# Mutating a nanobody against a helix-turn-helix family protein

The target is a helix-turn-helix family protein from Pseudomonadota, possibly a single domain of it: MLIKQFGLAVRQLREGRGWSQERLAEAADLNRSFIGEIERGVATPSLLTIEKLAGALGIGLAGLMERCELALAE

The starting nanobody, numbered sequentially like the target, is: EVQLVESGGGLVQPGGSLRLSCAASGGTIGNDDIGWFRQAPGKEREFVAAIFPRLRFTAYADSVKGRFTISADNSKNTAYLQMNSLKPEDTAVYYCAKILPGSKYDWGQGTLVTVSS

Computed backbone of the complex, before any changes:
């Protein structure tokens, strides 16, 4: 499911930076508990939320979506 | 458990280059996510760069973008950090880490990089 794939990609990118969920939330200007829900695949992020996450993780919006596809293939 | 050993640190002048190596033993780095981090005296360990082979992506801290390049060579079971245009503020102990699920990390012992005239 795309929502779970997205959450996994976000988590992998965040963990690769050595960041806590709080650190990512601060960088993306989002609520920490919302980051947790996104990573677990239980929240559906808006396009704006996805853009904020992509920016904080240093990847383009299109790039983040492409990475979601690769996470599934594994 | 994989053991990671960093090497390649040393003293270099501003504007110089160094290549750090992160050699793995007791297992392979394979498609594992590998990161480079650094810790300057009196500061917390900070992210420098990471490679995500399964995502075909590399990430960099803003302070090093355009100057540092992370790579991996599975045939040598080694990850690398190429550091160009070094600045005094890059002075730190550099650590590589295998990034594990659940915000867990297998850390190397570190290699000192000193950028000074």
């Amino acid at each position: 499911m795309l929502i779970k794939q997205f959450g996994l990609a976000v988590r992998q990118l965040r963990e690769g930076r050595g960041w806590s969920q709080e650190r990512l939330a601060e960088a993306a200007d989002l609520n920490r508990s919302f980051i947790g829900e996104i990573e677990r695949g239980v929240a559906t992020p808006s396009l704006l939320t996805i853009e904020k996450l992509a920016g904080a993780l240093g990847i383009g919006l299109a790039g983040l979506m492409e990475r979601c596809e690769l996470a599934l293939a594994e | 458990e994989v053991q990671l050993v960093e090497s390649g640190g040393g003293l270099v002048q501003p504007g110089g280059s160094l290549r750090l190596s992160c050699a793995a033993s007791g297992g392979t780095i394979g498609n594992d996510d590998i990161g480079w981090f650094r810790q300057a005296p009196g500061k917390e360990r900070e992210f420098v760069a990471a490679i995500f082979p399964r995502l075909r992506f590399t990430a960099y801290a803003d302070s090093v973008k355009g100057r540092f390049t992370i790579s991996a060579d599975n045939s040598k079971n080694t990850a690398y950090l190429q550091m160009n245009s070094l600045k005094p503020e890059d002075t730190a102990v550099y650590y590589c880490a295998k990034i594990l699920p659940g915000s867990k990390y297998d850390w190397g012992q570190g290699t000192l990089v000193t950028v000074s005239s």

None of these binders has been made or tested; all structures and binding effects are predictions.

## A59F

The prediction flags A59F as probably looser than the incumbent, the best design so far and here the starting nanobody. A59, in the binder's CDR2, only grazes target R17. The mutant cannot be placed reliably, perhaps because a phenyl ring needs more room than this spot offers.

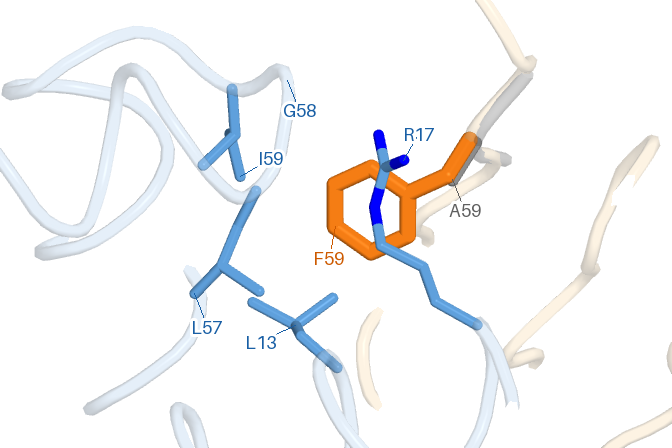
A59F overlaid on the incumbent's pose, with the old side chain gray, the new one orange, and target L13, R17 and I59 blue. Throughout, dashed lines are the polar contacts of just the one model drawn; the text counts only contacts that most of the models share.

## F57Y/S103N/K104R

According to the prediction, F57Y/S103N/K104R makes the binder better at holding the target. Y57 lies against target L13, I59 and R67, as phenylalanine does. In CDR3, N103 keeps serine's hydrogen bond to target R14 and its own backbone bond to E15, but trades the side-chain bond to E15 for one to the W19 backbone. Neither residue at binder position 104 makes lasting contact. This mutant cannot apportion the credit, and all three mutations carry forward.

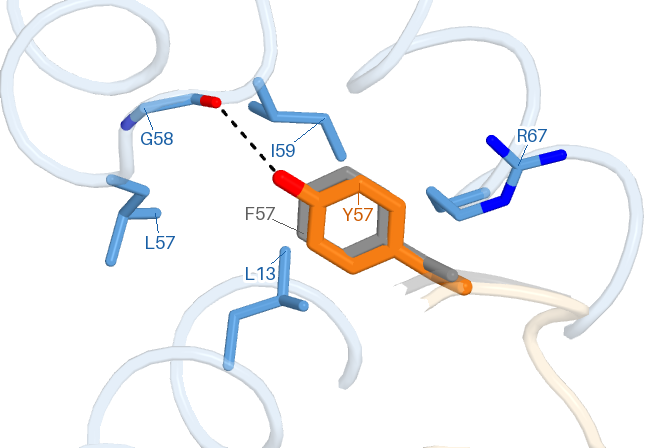
F57Y beside target L13, I59 and R67.

## P101V

Computed binding by P101V trails that of the incumbent. Proline and valine at this CDR3 position both merely brush target R11 and E15, so contacts do not explain the loss. Proline may help by restraining the loop.

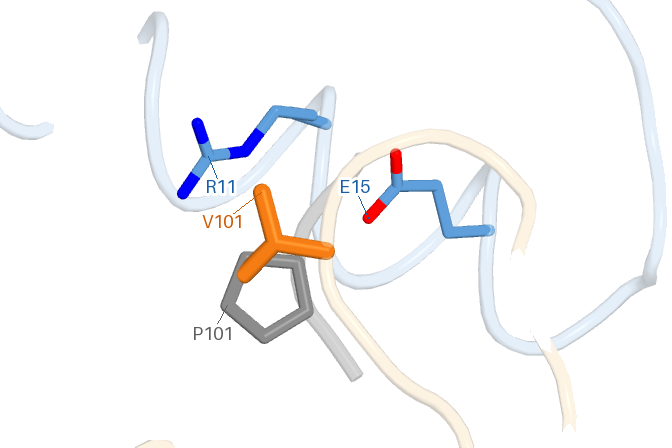
P101V beside target R11 and E15.

## Y57S/G102H

Y57S/G102H is predicted to be far looser, with no dependable binding geometry. Serine removes the ring covering target L13, I59 and R67. Histidine adds bulk where the binder's G102 backbone hydrogen-bonds to target E15. Either could be responsible.

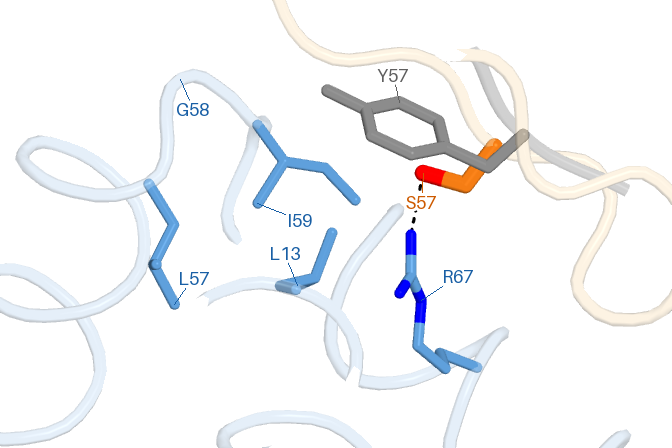
Y57S with target L13, I59 and R67.

## Y57F/N103G

In the prediction, Y57F/N103G leaves the binder much worse at holding the target, and no convincing complex emerges. Binder position 57 keeps its ring but loses the hydroxyl, while position 103 loses the amide that reaches target R14 and the W19 backbone.

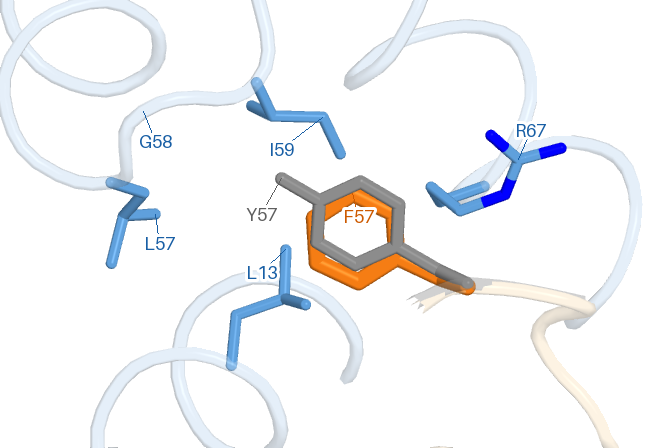
Y57F, superposed on the incumbent's pose, near target L13, I59 and R67.

## Y57F

Modelled binding by Y57F alone falls short of the incumbent's. The ring still meets target L13, I59 and R67, and the binder's R56 even gains a backbone hydrogen bond to R67. This isolates a preference for tyrosine, though the contacts give no reason for it. The milder loss also suggests that N103G contributes to the previous result.

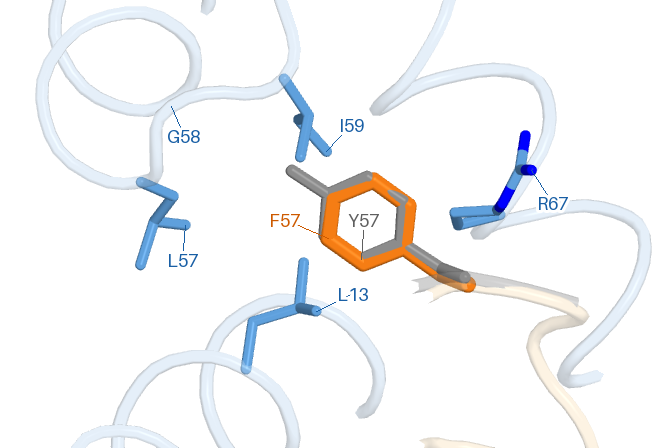
Y57F against target L13, I59 and R67.

## L55F/R56K

L55F/R56K comes out far looser in the prediction and has no reliable placement. In CDR2, L55 nestles against target L13 and R67 and bonds to R67 through its backbone, while R56 rests on target L70. A rigid ring may fit poorly, or lysine may be an inadequate substitute for arginine.

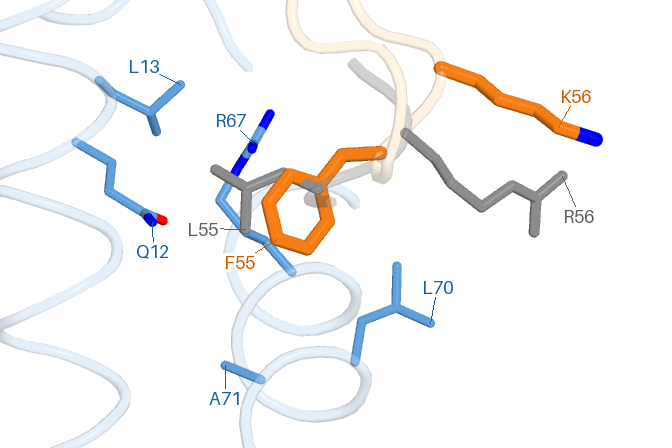
L55F/R56K near target L13, R67 and L70.

## F52T/I99A/Y105A

The prediction has F52T/I99A/Y105A holding the target far less well, with the binding mode uncertain. The binder's F52 covers target Q12, L13 and G16, and I99 lies over E15 and G16. Its Y105 bonds to the target's E15 backbone and touches G18. Shrinking them together probably strips much of the cover from this helix end.

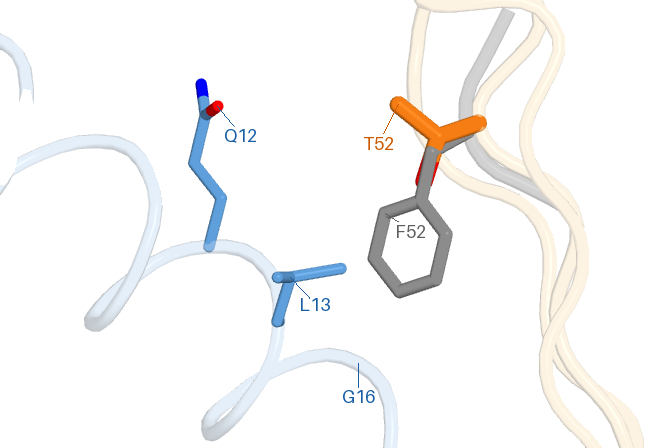
F52T, overlaid on the incumbent's pose, with target Q12, L13 and G16.

## L55D

Predicted binding by L55D lags far behind the incumbent's, and the mutant finds no trustworthy position. Aspartate might seem a natural partner for target R67, but leucine lies against both that residue and target L13. A short, charged side chain probably forfeits this nonpolar contact and is costly to bury.

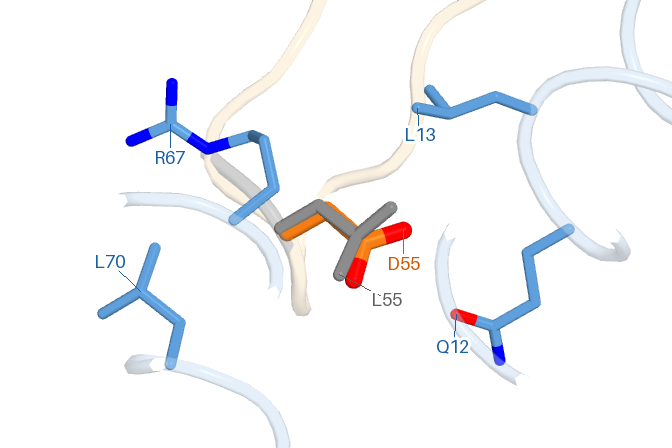
L55D, superposed on the incumbent's pose, near target L13 and R67.

## L55Y/N103E

L55Y/N103E is flagged as far looser in the model, again without a credible complex. Tyrosine may crowd the leucine site by target L13 and R67. Glutamate at binder position 103 could pair with target R14, but it approaches the like-charged E15 and cannot donate hydrogen bonds as asparagine does. The two effects cannot be separated.

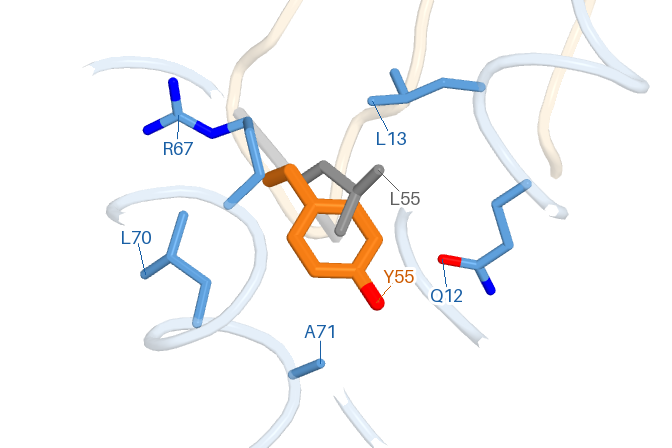
L55Y, laid onto the incumbent's pose, near target L13, R67 and L70.

## N103Y

According to the prediction, N103Y weakens the binder's hold. Tyrosine keeps the backbone bond to target E15, spreads over G18, W19 and S20, and bonds to the G18 and S20 backbones. However, asparagine's bonds to target R14 and the W19 backbone disappear, and the broader footprint apparently does not compensate.

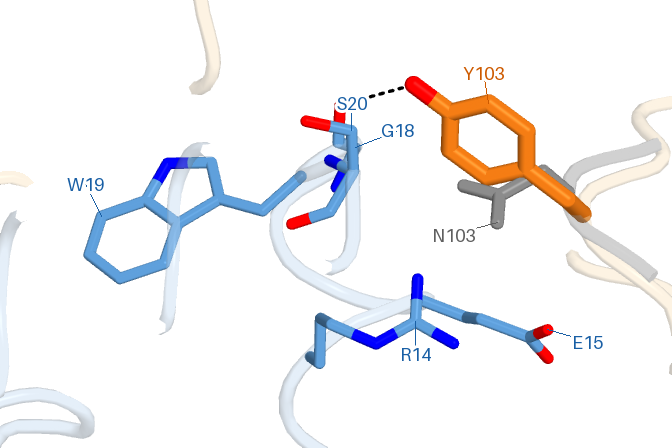
N103Y among target R14, E15, G18, W19 and S20.

## D33N

Computed binding by D33N surpasses that of the incumbent. The CDR1 aspartate has no persistent partner, whereas asparagine hydrogen-bonds to target Q12. A neutral amide of nearly the same shape can both donate and accept, which plausibly suits a glutamine. D33N joins the incumbent.

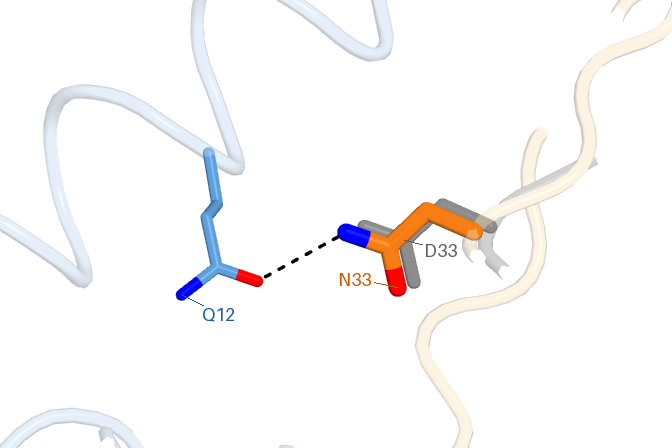
D33N beside target Q12.

## A50S

A50S is predicted to be much looser than the incumbent. The alanine, in CDR2, sits against target G16, and serine bonds to that glycine's backbone. Elsewhere, the binder's N33 loses its bond to target Q12 and its L55 loses contact with target A71. Accommodating the hydroxyl may shift the whole binder.

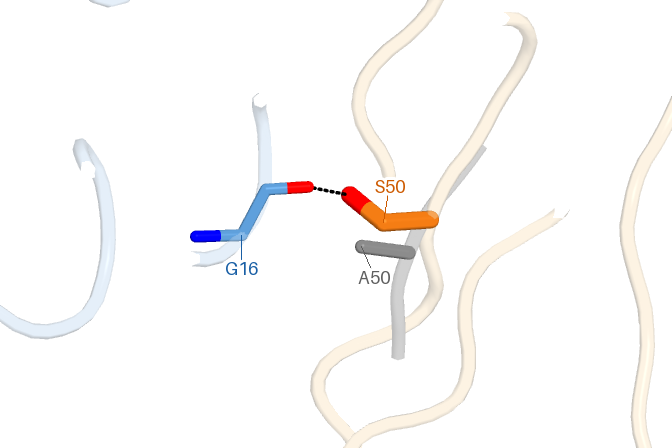
A50S facing target G16.

## R54F

In the prediction, R54F makes the binder worse at holding the target. This CDR2 arginine only skims target L70, and phenylalanine just as lightly touches Q12 and E74. The ring finds no real seat, and the binder's neighboring L55 loses contact with target A71, which may explain the decline.

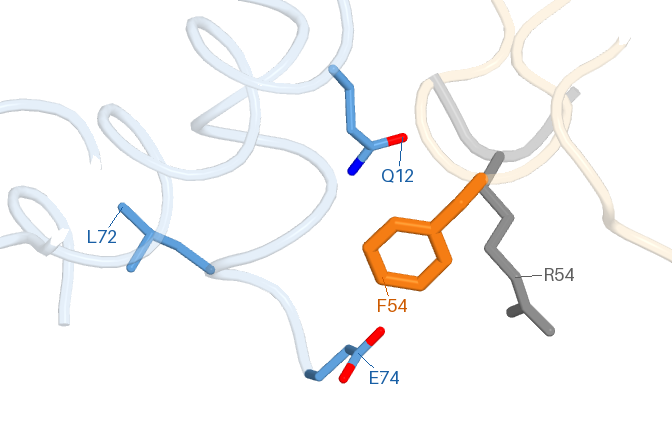
R54F with target Q12, L72 and E74.

## I34M/R54I

Modelled binding by I34M/R54I exceeds that of the incumbent. Isoleucine at binder position 54 settles against target L72, replacing arginine's glancing contact with L70 by a hydrophobic pairing. Position 34, in CDR1, stays clear of the target with either residue. The new contact is the more obvious explanation, but methionine could act indirectly. Both mutations are kept.

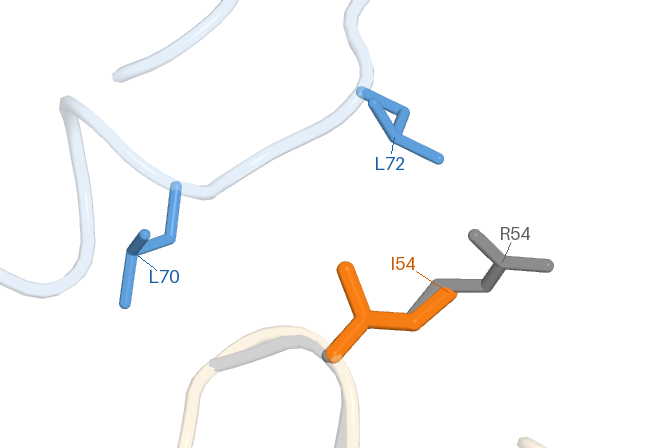
R54I beside target L70 and L72.

## I54L/L55V/N103S

I54L/L55V/N103S is flagged as far looser by the prediction, which cannot settle on a complex. The mutations look conservative, but they reshape the contact with target L72, shorten the leucine that now spans target Q12, L13, R67, L70 and A71, and remove the amide that reaches the W19 backbone. Their individual costs are unknown.

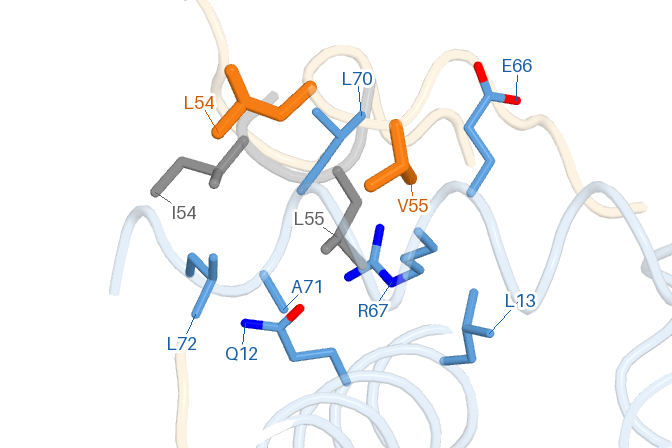
I54L/L55V near target L13, R67, L70, A71 and L72.

## N103G

According to the prediction, N103G alone loosens the binder's grip. The backbone bond to target E15 survives, but the bonds to R14 and the W19 backbone go with the side chain. Tyrosine loses the same bonds, which supports the inference that they matter.

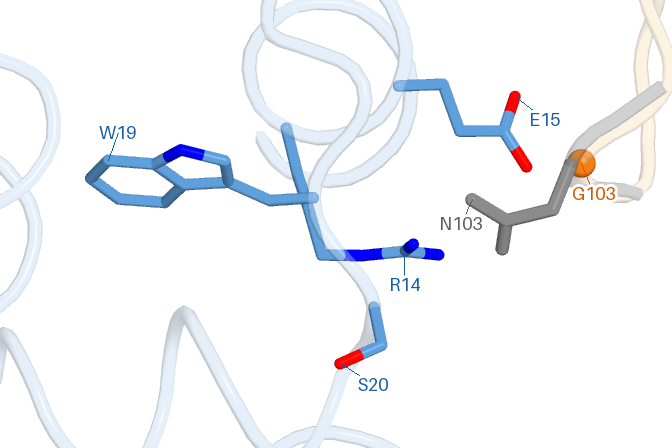
N103G with target R14, E15 and W19.

## F52L/L100P/G102K

Predicted binding by F52L/L100P/G102K falls far below the incumbent's. The binder's L52 still touches target Q12, L13 and G16, and P100 leans more firmly on E15 than leucine does, but K102 loses glycine's backbone bond to E15.

The changes spread. Binder F37 leaves target R17 and G18, and binder Y57 leaves R67. Meanwhile binder F47 picks up G18, A59 meets R17, and Y57 hydrogen-bonds to R17. The binder seems to have shifted to a poorer fit, though no single mutation can be blamed.

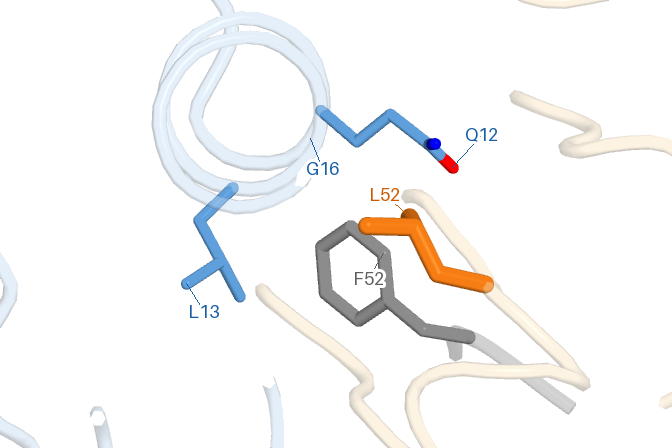
F52L against target Q12, L13 and G16.

## The resulting design

The best design carries D33N/I34M/R54I/F57Y/S103N/K104R. It is predicted to bind far better than the starting nanobody, with a confidently modelled interface.

Its sequence is: EVQLVESGGGLVQPGGSLRLSCAASGGTIGNDNMGWFRQAPGKEREFVAAIFPILRYTAYADSVKGRFTISADNSKNTAYLQMNSLKPEDTAVYYCAKILPGNRYDWGQGTLVTVSS

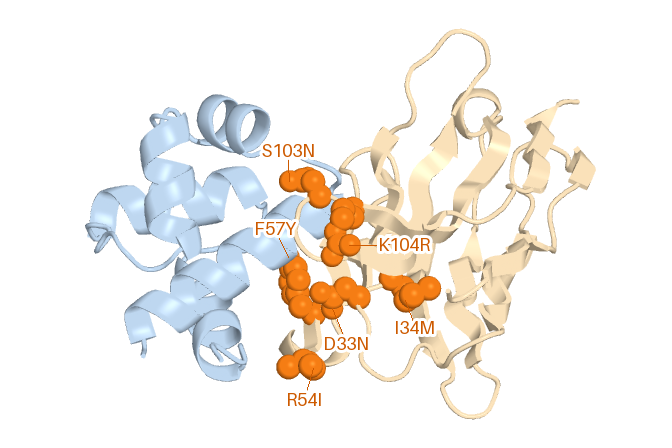
The final complex, with the target pale blue, the binder pale orange and the mutated side chains as orange spheres.

## What this target wants

The predictions favor close, largely nonpolar cover over the target helix from Q12 to R17 and the adjoining G18. The binder supplies it with framework F37 and F47, together with F52, I99 and a small A50 against target G16.

CDR2 also covers the surface running from target L13 and I59 to R67 through L72. The favored binder residues are tyrosine at 57, leucine at 55 and, less certainly, isoleucine at 54, with the backbones of 55 and 56 bonding to target R67. Every mutant that replaces L55 is predicted to be far weaker, although only aspartate is tried alone.

For polar contacts, the predictions favor neutral amides: binder N33 for target Q12, and N103 for target R14 and the W19 backbone. The backbones of binder G102 and N103 and the side chain of Y105 hold target E15, and proline is preferred to valine at binder position 101.

The predictions argue against phenylalanine at binder positions 54 and 59, a hydroxyl at 50, negative charge at 55, and glycine or tyrosine at 103. Larger residues at 102 are suspect, but appear only in combinations. Above all, they disfavor gaining a new contact at the expense of established ones.